Mutations in a minibinder against a Methanoplanus XRE family regulator

The binder covered a largely hydrophobic surface of helices and loops on an XRE family transcriptional regulator from Methanoplanus. It was an 88-residue minibinder that faced the target with its third and fourth helices. All structures and binding effects here were predicted by computation and are not experimental findings.

Target sequence: MFSRKIFHYDFKTVLEDELKRTGMSIKDLSEKAGIPSATIYKITSGERDPRFSTIKAICAAFEPSGGEFVAVIGAKFLLDDIETKSISAAGKEYRIKGYPSYSLEECIVSAVKAEKDGAGGIVCAPVLASLVERIVDIPVVIMKPGNKAMTDSIKSLEKRLE

Starting binder: SPFSGLPNMTDDEFRDLLDQMIAVAEASDSPQDRKILQYLRYFRFHLDAAEKLGTPEEEVREFKEQVGEVLSEIGADALMARLEALNQ

Folding the sequences together gives this model.
């Protein structure tokens, strides 16, 4: 993760590696981070140490594009049907990430991991929602059956995030 | 649908139904019954979880309704018919 690497390695080197890995141009980074291209070139050349505000803006620019991700806690066979999808709701793009759970213990571990992974919210079965709500600070929404359930769950999360 | 009455069952009646359907599905080699079995076992886990967590009756009723909707959607009617035939 870019934001972890900058505490262990030279920022210039980590930045160059991340631009190469992602295929992002300096122009693209400049636009996304709100940092002048000249400033970014000076950092990559070693001419300038970045201010902390510049580091924060660059870190934010390397966060995944396409919006937040939603965690779904459930059985693996159900998760295989939905994990490849992105869902647009209320002007935001949501990626779906599955967290398998077949016991209360696994449900607890999955909820904690989803929050640590940066999930914007959790979708889970109604019975488990009261447990998960006590464990995490992110919104928890009940999963309903059917193809429409994912879109409705994300719309419910949007209301909870406001 | 044979599953529209699930919300009106007691928890014990619902548990017994799930256990009986699981037994019928376990005895079958058909790919459809094996898929249904995955759902039944998962629902059975949720029923046990509801008991342990003290889930309110209305939430358990909603869960039973959702189970009925899923079982109808995945075509578990034939499994239910086979169970009913065995109980005659």
């Amino acid at each position: 993760m870019f934001s972890r690497k900058i505490f262990h390695y030279d920022f210039k080197t980590v930045l160059e590696d991340e631009l190469k890995r992602t295929g992002m141009s300096i122009k693209d980074l400049s636009e996304k981070a709100g940092i002048p291209s000249a400033t970014i070139y000076k950092i990559t050349s070693g001419e300038r140490d970045p201010r902390f505000s510049t580091i924060k803006a660059i870190c934010a620019a390397f966060e995944p594009s396409g919006g937040e991700f939603v965690a779904v806690i459930g059985a693996k066979f159900l998760l295989d049907d939905i994990e490849t999808k992105s869902i647009s709701a209320a002007g935001k793009e949501y990626r779906i990430k599955g967290y398998p759970s077949y016991s209360l213990e696994e449900c607890i571990v999955s909820a904690v991991k989803a929050e640590k992974d940066g999930a914007g919210g959790i979708v889970c079965a109604p019975v488990l929602a009261s447990l998960v709500e006590r464990i995490v600070d992110i919104p928890v929404v009940i999963m309903k059956p059917g193809n429409k359930a994912m879109t409705d769950s994300i719309k419910s999360l949007e209301k909870r995030l406001e | 649908s044979p599953f529209s009455g699930l919300p009106n069952m007691t928890d014990d009646e619902f548990r017994d139904l799930l256990d009986q359907m699981i037994a019928v599905a376990e005895a079958s080699d058909s790919p459809q019954d094996r898929k249904i079995l995955q759902y039944l076992r998962y629902f059975r886990f949720h029923l046990d979880a509801a008991e342990k967590l003290g889930t309110p009756e209305e939430e358990v009723r909603e869960f039973k309704e959702q189970v009925g909707e899923v079982l109808s959607e995945i075509g578990a009617d034939a499994l239910m018919a086979r169970l009913e035939a065995l109980n005659q």

Each mutant was compared with its parent, the best design up to that point. Mutations were all in the binder and came in groups, so their individual effects could only be inferred.

T55L/Q66W/V70M left the design a stronger predicted binder and became the parent. In the loop between the helices, L55 packed against target V127 and S130, where threonine had only grazed V127. W66 on helix 4 turned marginal contacts into packing on target A125, P126 and P145 and a hydrogen bond to the M143 backbone, while M70 kept valine's contact with P145. The larger side chains plausibly buried more nonpolar surface.

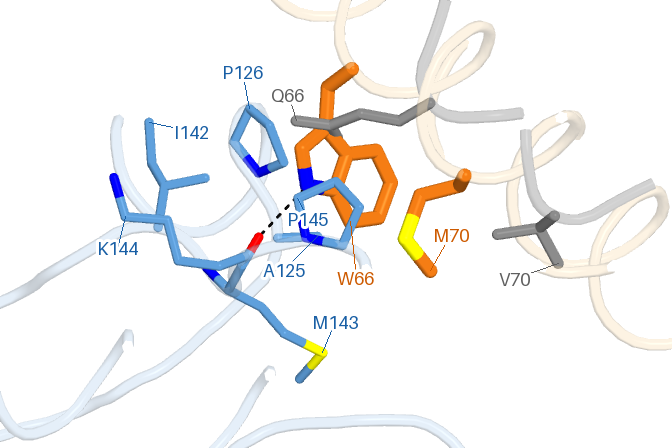
Q66W and V70M near target A125, P126, M143 and P145, with old side chains gray, new ones orange and target residues blue. Only one of the repeated predictions is pictured each time, with dashes for its possible hydrogen bonds; the text counts only contacts that most of the models share.

Y39N/A50N/E59Y sharply reduced predicted binding, and no reliable pose emerged. In the parent, Y39 and A50 on helix 3 had lain against target F77/L78 and V127 respectively, and E59 on helix 4 had hydrogen-bonded to target S130. Polar asparagines probably suited those hydrophobic partners poorly.

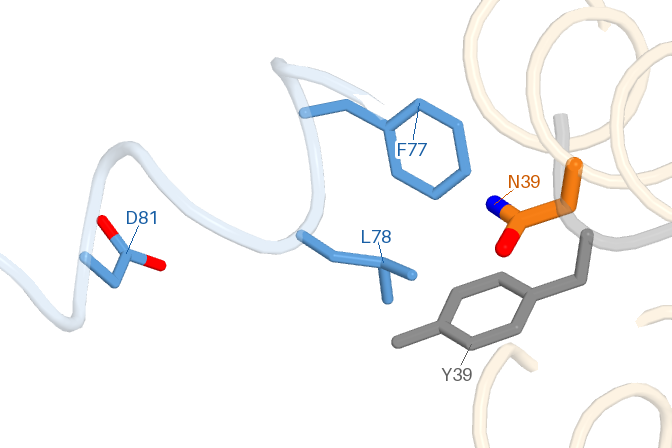
Y39N near target F77, L78 and D81.

The K35I/F63S/E69Y mutant was predicted to bind worse. I35 lost lysine's faint contact with target D81, and S63 scarcely reached target V127, which phenylalanine had covered. Y69 still met target P145, but binder W66 no longer did, and binder H46 left target L128. Thinner hydrophobic packing was a likely cause.

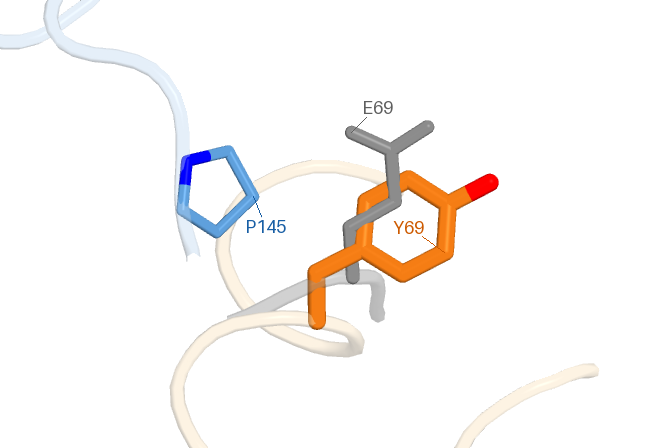
E69Y beside target P145.

With Q38L/F63H, the binder gripped the target better in the model, and both mutations were carried forward. L38 on helix 3 kept glutamine's contact with target F77, offering that ring a nonpolar partner. H63 retained target V127 and added P126, although binder H46 lost a contact with V127. Either mutation could have supplied the gain.

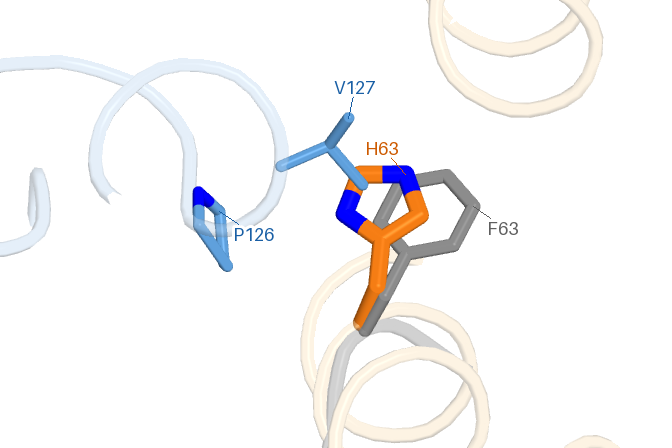
F63H beside target P126 and V127.

For A49R/E59D, the prediction was much worse binding, with no dependable pose. A49 had sat against target L104, where a long, charged arginine may have been hard to accommodate. Aspartate kept the charge of E59 but may have been too short to reach target S130.

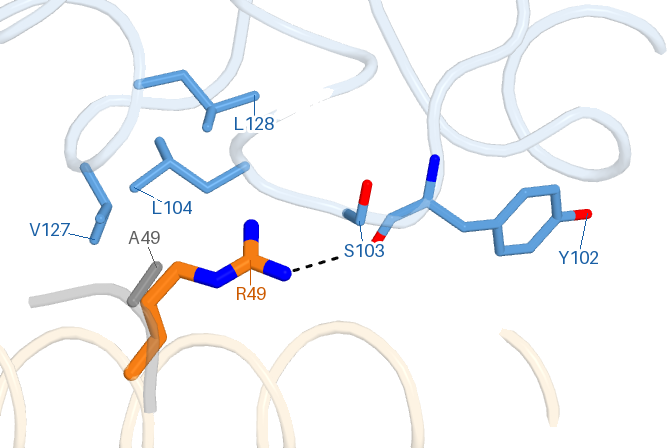
A49R near target Y102, S103, L104, V127 and L128.

Predicted binding strength for L38Y/F45D was far below the parent's, and the complex could not be placed with confidence. F45 on helix 3 had rested on target Y102, S103 and L128, so aspartate would have put a charge where a ring had been packed. Tyrosine's effect beside target F77 could not be separated from this.

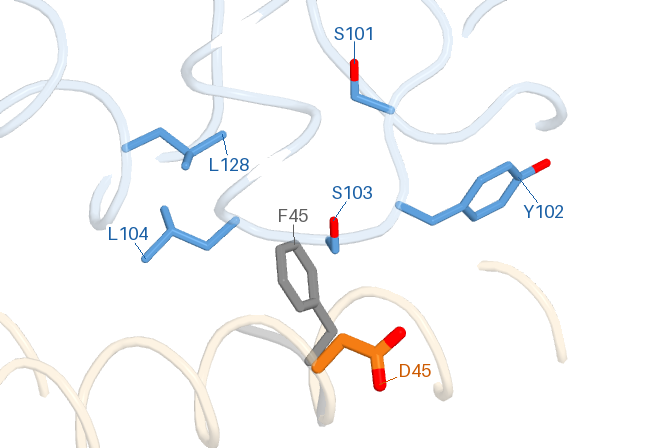
F45D near target Y102, S103 and L128.

L38E/H63Y made the design a weaker predicted binder. E38 still touched target F77, but brought a carboxylate to an aromatic surface. Y63 kept target V127 and gave up P126, suggesting that the larger ring fitted less well than histidine.

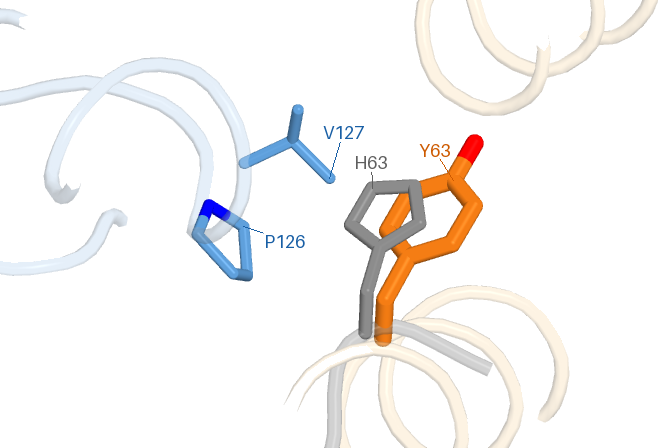
H63Y beside target P126 and V127.

F45M/E69Q greatly reduced predicted binding and left the pose uncertain. Flexible methionine may have been a poor substitute for the flat ring against target Y102, S103 and L128. E69 had packed on target P145, as glutamine might also have done, so the earlier contacts did not readily explain so large a loss.

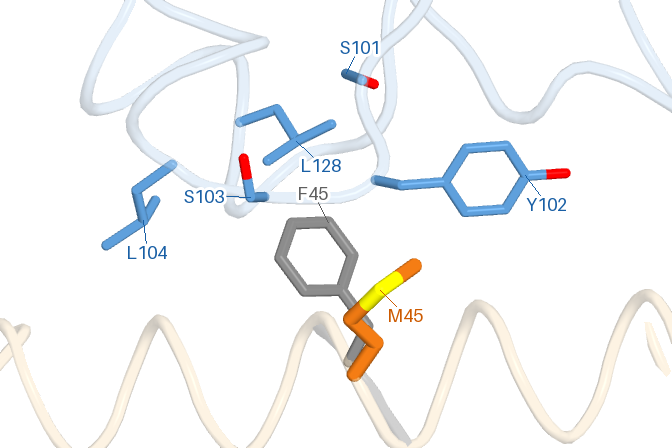
F45M, laid onto the parent's pose, near target Y102, S103 and L128.

The E59D/E73R mutant was predicted to bind far worse and had no trustworthy pose. Shortening E59 again put its hydrogen bond to target S130 at risk, while arginine reversed the charge of a helix 4 residue lying against target P145 and G146. E59D had now appeared in two large losses, though never alone.

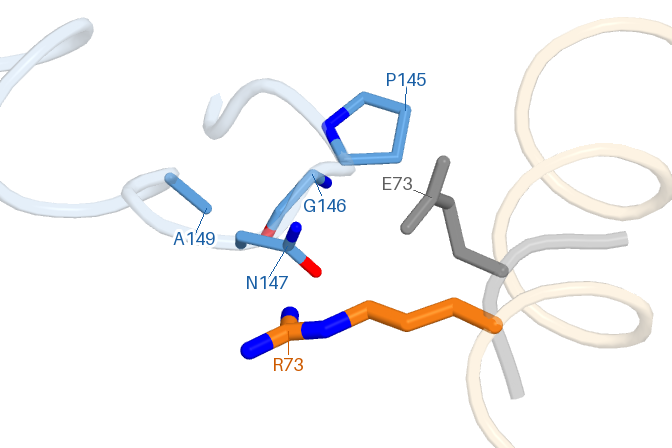
E73R near target P145, G146, N147 and A149.

With Y42F/E69R, the modelled grip was much weaker, and no pose was well supported. Y42 on helix 3 had packed against target G74, A75, F77 and L78 and hydrogen-bonded to the A75 backbone and to both backbone and side chain of S101. Phenylalanine lacked the hydroxyl for such bonds, but the charge reversal beside target P145 may also have mattered.

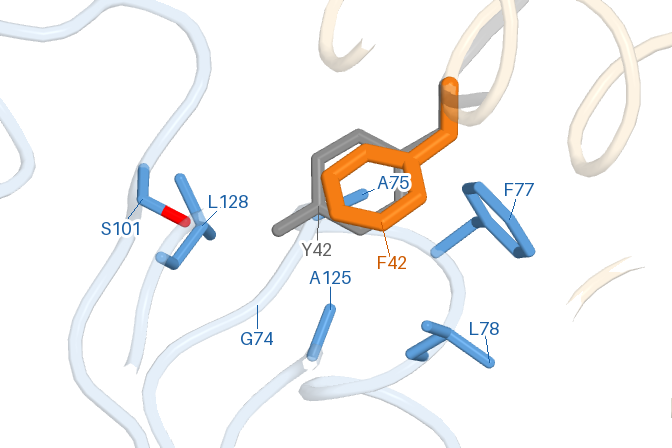
Y42F, laid onto the parent's pose, near target G74, A75, F77, L78 and S101.

For Y39R/F45H, the prediction was worse binding. R39 kept target F77 and formed a salt bridge with D81, but lost L78. H45 kept target Y102 and S103, but lost L128. Binder Y42 gained target Y102 while losing G74 and its hydrogen bonds to the backbone. The salt bridge apparently did not make up for these losses.

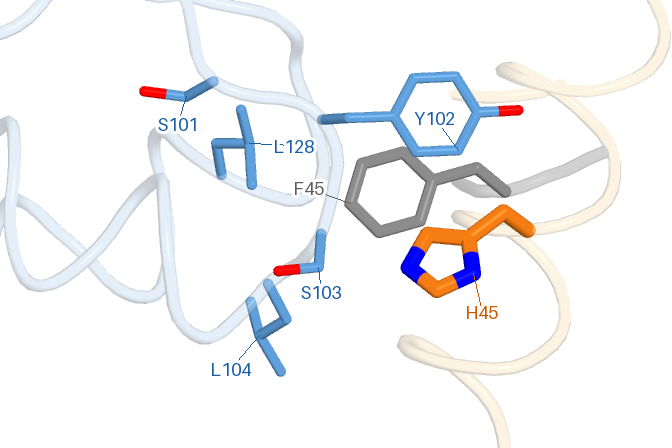
F45H near target Y102, S103 and L128.

Binding strength for Y42L/E69L/E73D was computed to be far lower than for the parent, with the pose unresolved. Leucine removed both the ring and the hydroxyl from the site around target A75, F77 and L78. The other mutations altered side chains that had rested on target P145, so either region could have been responsible.

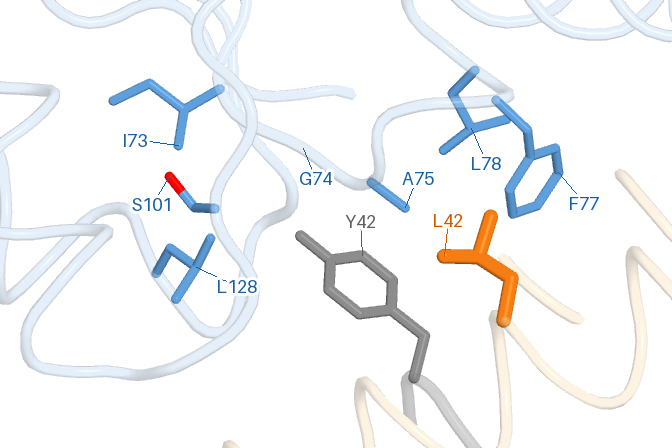
Y42L near target G74, A75, F77, L78 and S101.

H63Y/W66N left a much weaker predicted binder with no credible pose. Asparagine was too small to replace the indole spread over target A125, P126 and P145. H63Y had earlier been part of a milder loss, which pointed toward W66N without isolating it.

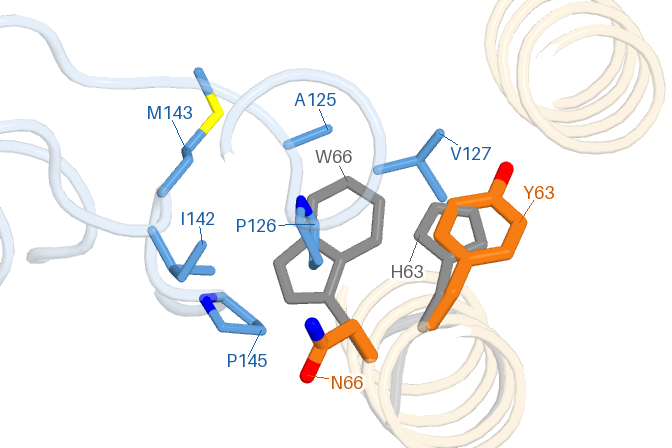
W66N and H63Y, laid onto the parent's pose, near target A125, P126, V127, M143 and P145.

L38M/Y42S/A49V reduced predicted binding. M38 stayed on target F77, but S42 only brushed A75 and F77, losing tyrosine's packing and hydrogen bonds. V49 contacted target V127 instead of L104, and binder L53 also left L104, while binder F45 picked up target L104 and C107. This repacking may have softened the loss of the tyrosine.

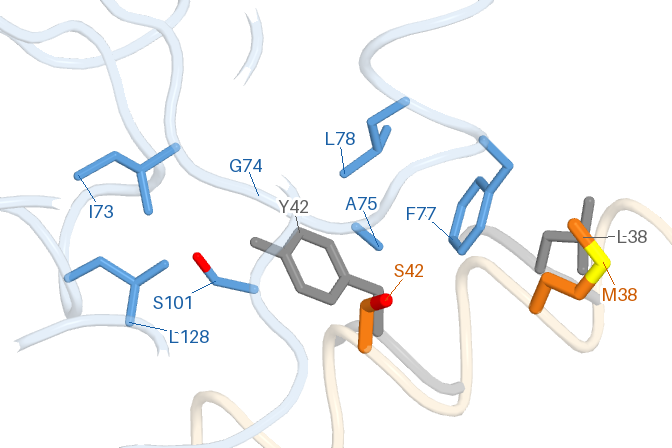
Y42S and L38M near target G74, A75, F77, L78 and S101.

The H46L/E73N mutant was predicted to bind better and became the parent. L46 on helix 3 kept histidine's contacts with target A125 and L128, probably matching their nonpolar character more closely. N73 held target P145 but not G146. Binder Y39 gained a hydrogen bond to target D81, and binder E62 reached target P126. The gain came even though binder F45 left target L128 and binder Y42 lost its hydrogen bonds to the backbone, so those contacts seemed dispensable here.

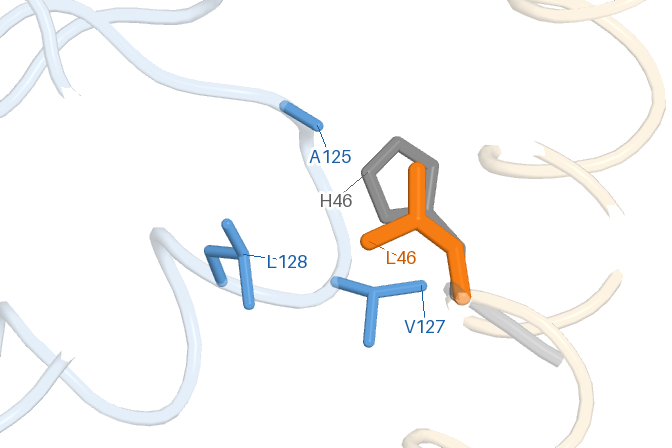
H46L near target A125, V127 and L128.

With Y42F/W66Q, the predicted grip was far weaker, and no convincing pose was found. Y42 now showed only packing, on target A75, F77 and L78, which phenylalanine might have preserved. Suspicion therefore fell more on the loss of W66, which had covered target A125 and P126 and hydrogen-bonded to the M143 backbone.

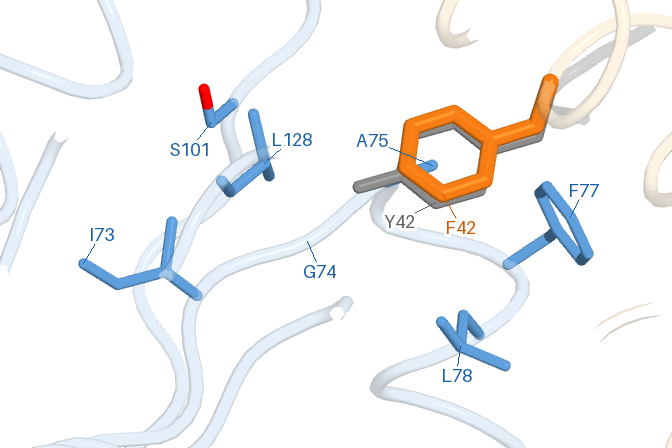
Y42F, laid onto the parent's pose, near target A75, F77 and L78.

The best design overall carried Q38L/H46L/T55L/F63H/Q66W/V70M/E73N. It was predicted to bind far better than the starting binder, with a confidently modelled interface.

Final binder: SPFSGLPNMTDDEFRDLLDQMIAVAEASDSPQDRKILLYLRYFRFLLDAAEKLGLPEEEVREHKEWVGEMLSNIGADALMARLEALNQ

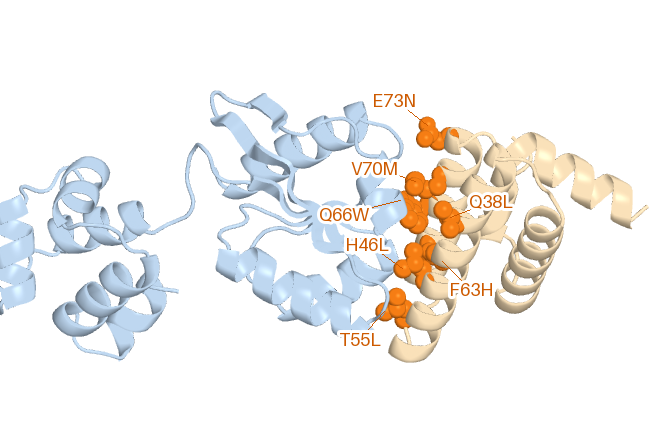
The whole final complex, with the target pale blue, the binder pale orange and side chains that differ from the start as orange spheres.

The predictions favored broad nonpolar and aromatic coverage of this target. On binder helix 3, that meant L38, Y39 and Y42 over the target's A75/F77/L78 patch, F45 against target Y102 and S103, and L46 against target A125 and L128. Small alanines at binder positions 49 and 50 suited target L104 and V127, with binder L53 and L55 extending the cover. On helix 4, the favored set was a large tryptophan at 66 over target A125 and P126, a compact histidine ring at 63 on target V127, and M70 and N73 on target P145. Polar support came from binder K35 and Y39 to target D81, E59 to target S130, and W66 to the target M143 backbone.

The predictions disfavored shrinking the aromatics at binder positions 39, 42, 45 and 66, or placing charges against the hydrophobic patches. Every mutant that replaced E59 or E69 also lost predicted binding, although E69 was not among the final contacts. Because no mutation was tested alone, these preferences were better supported as combinations than as rules for single positions.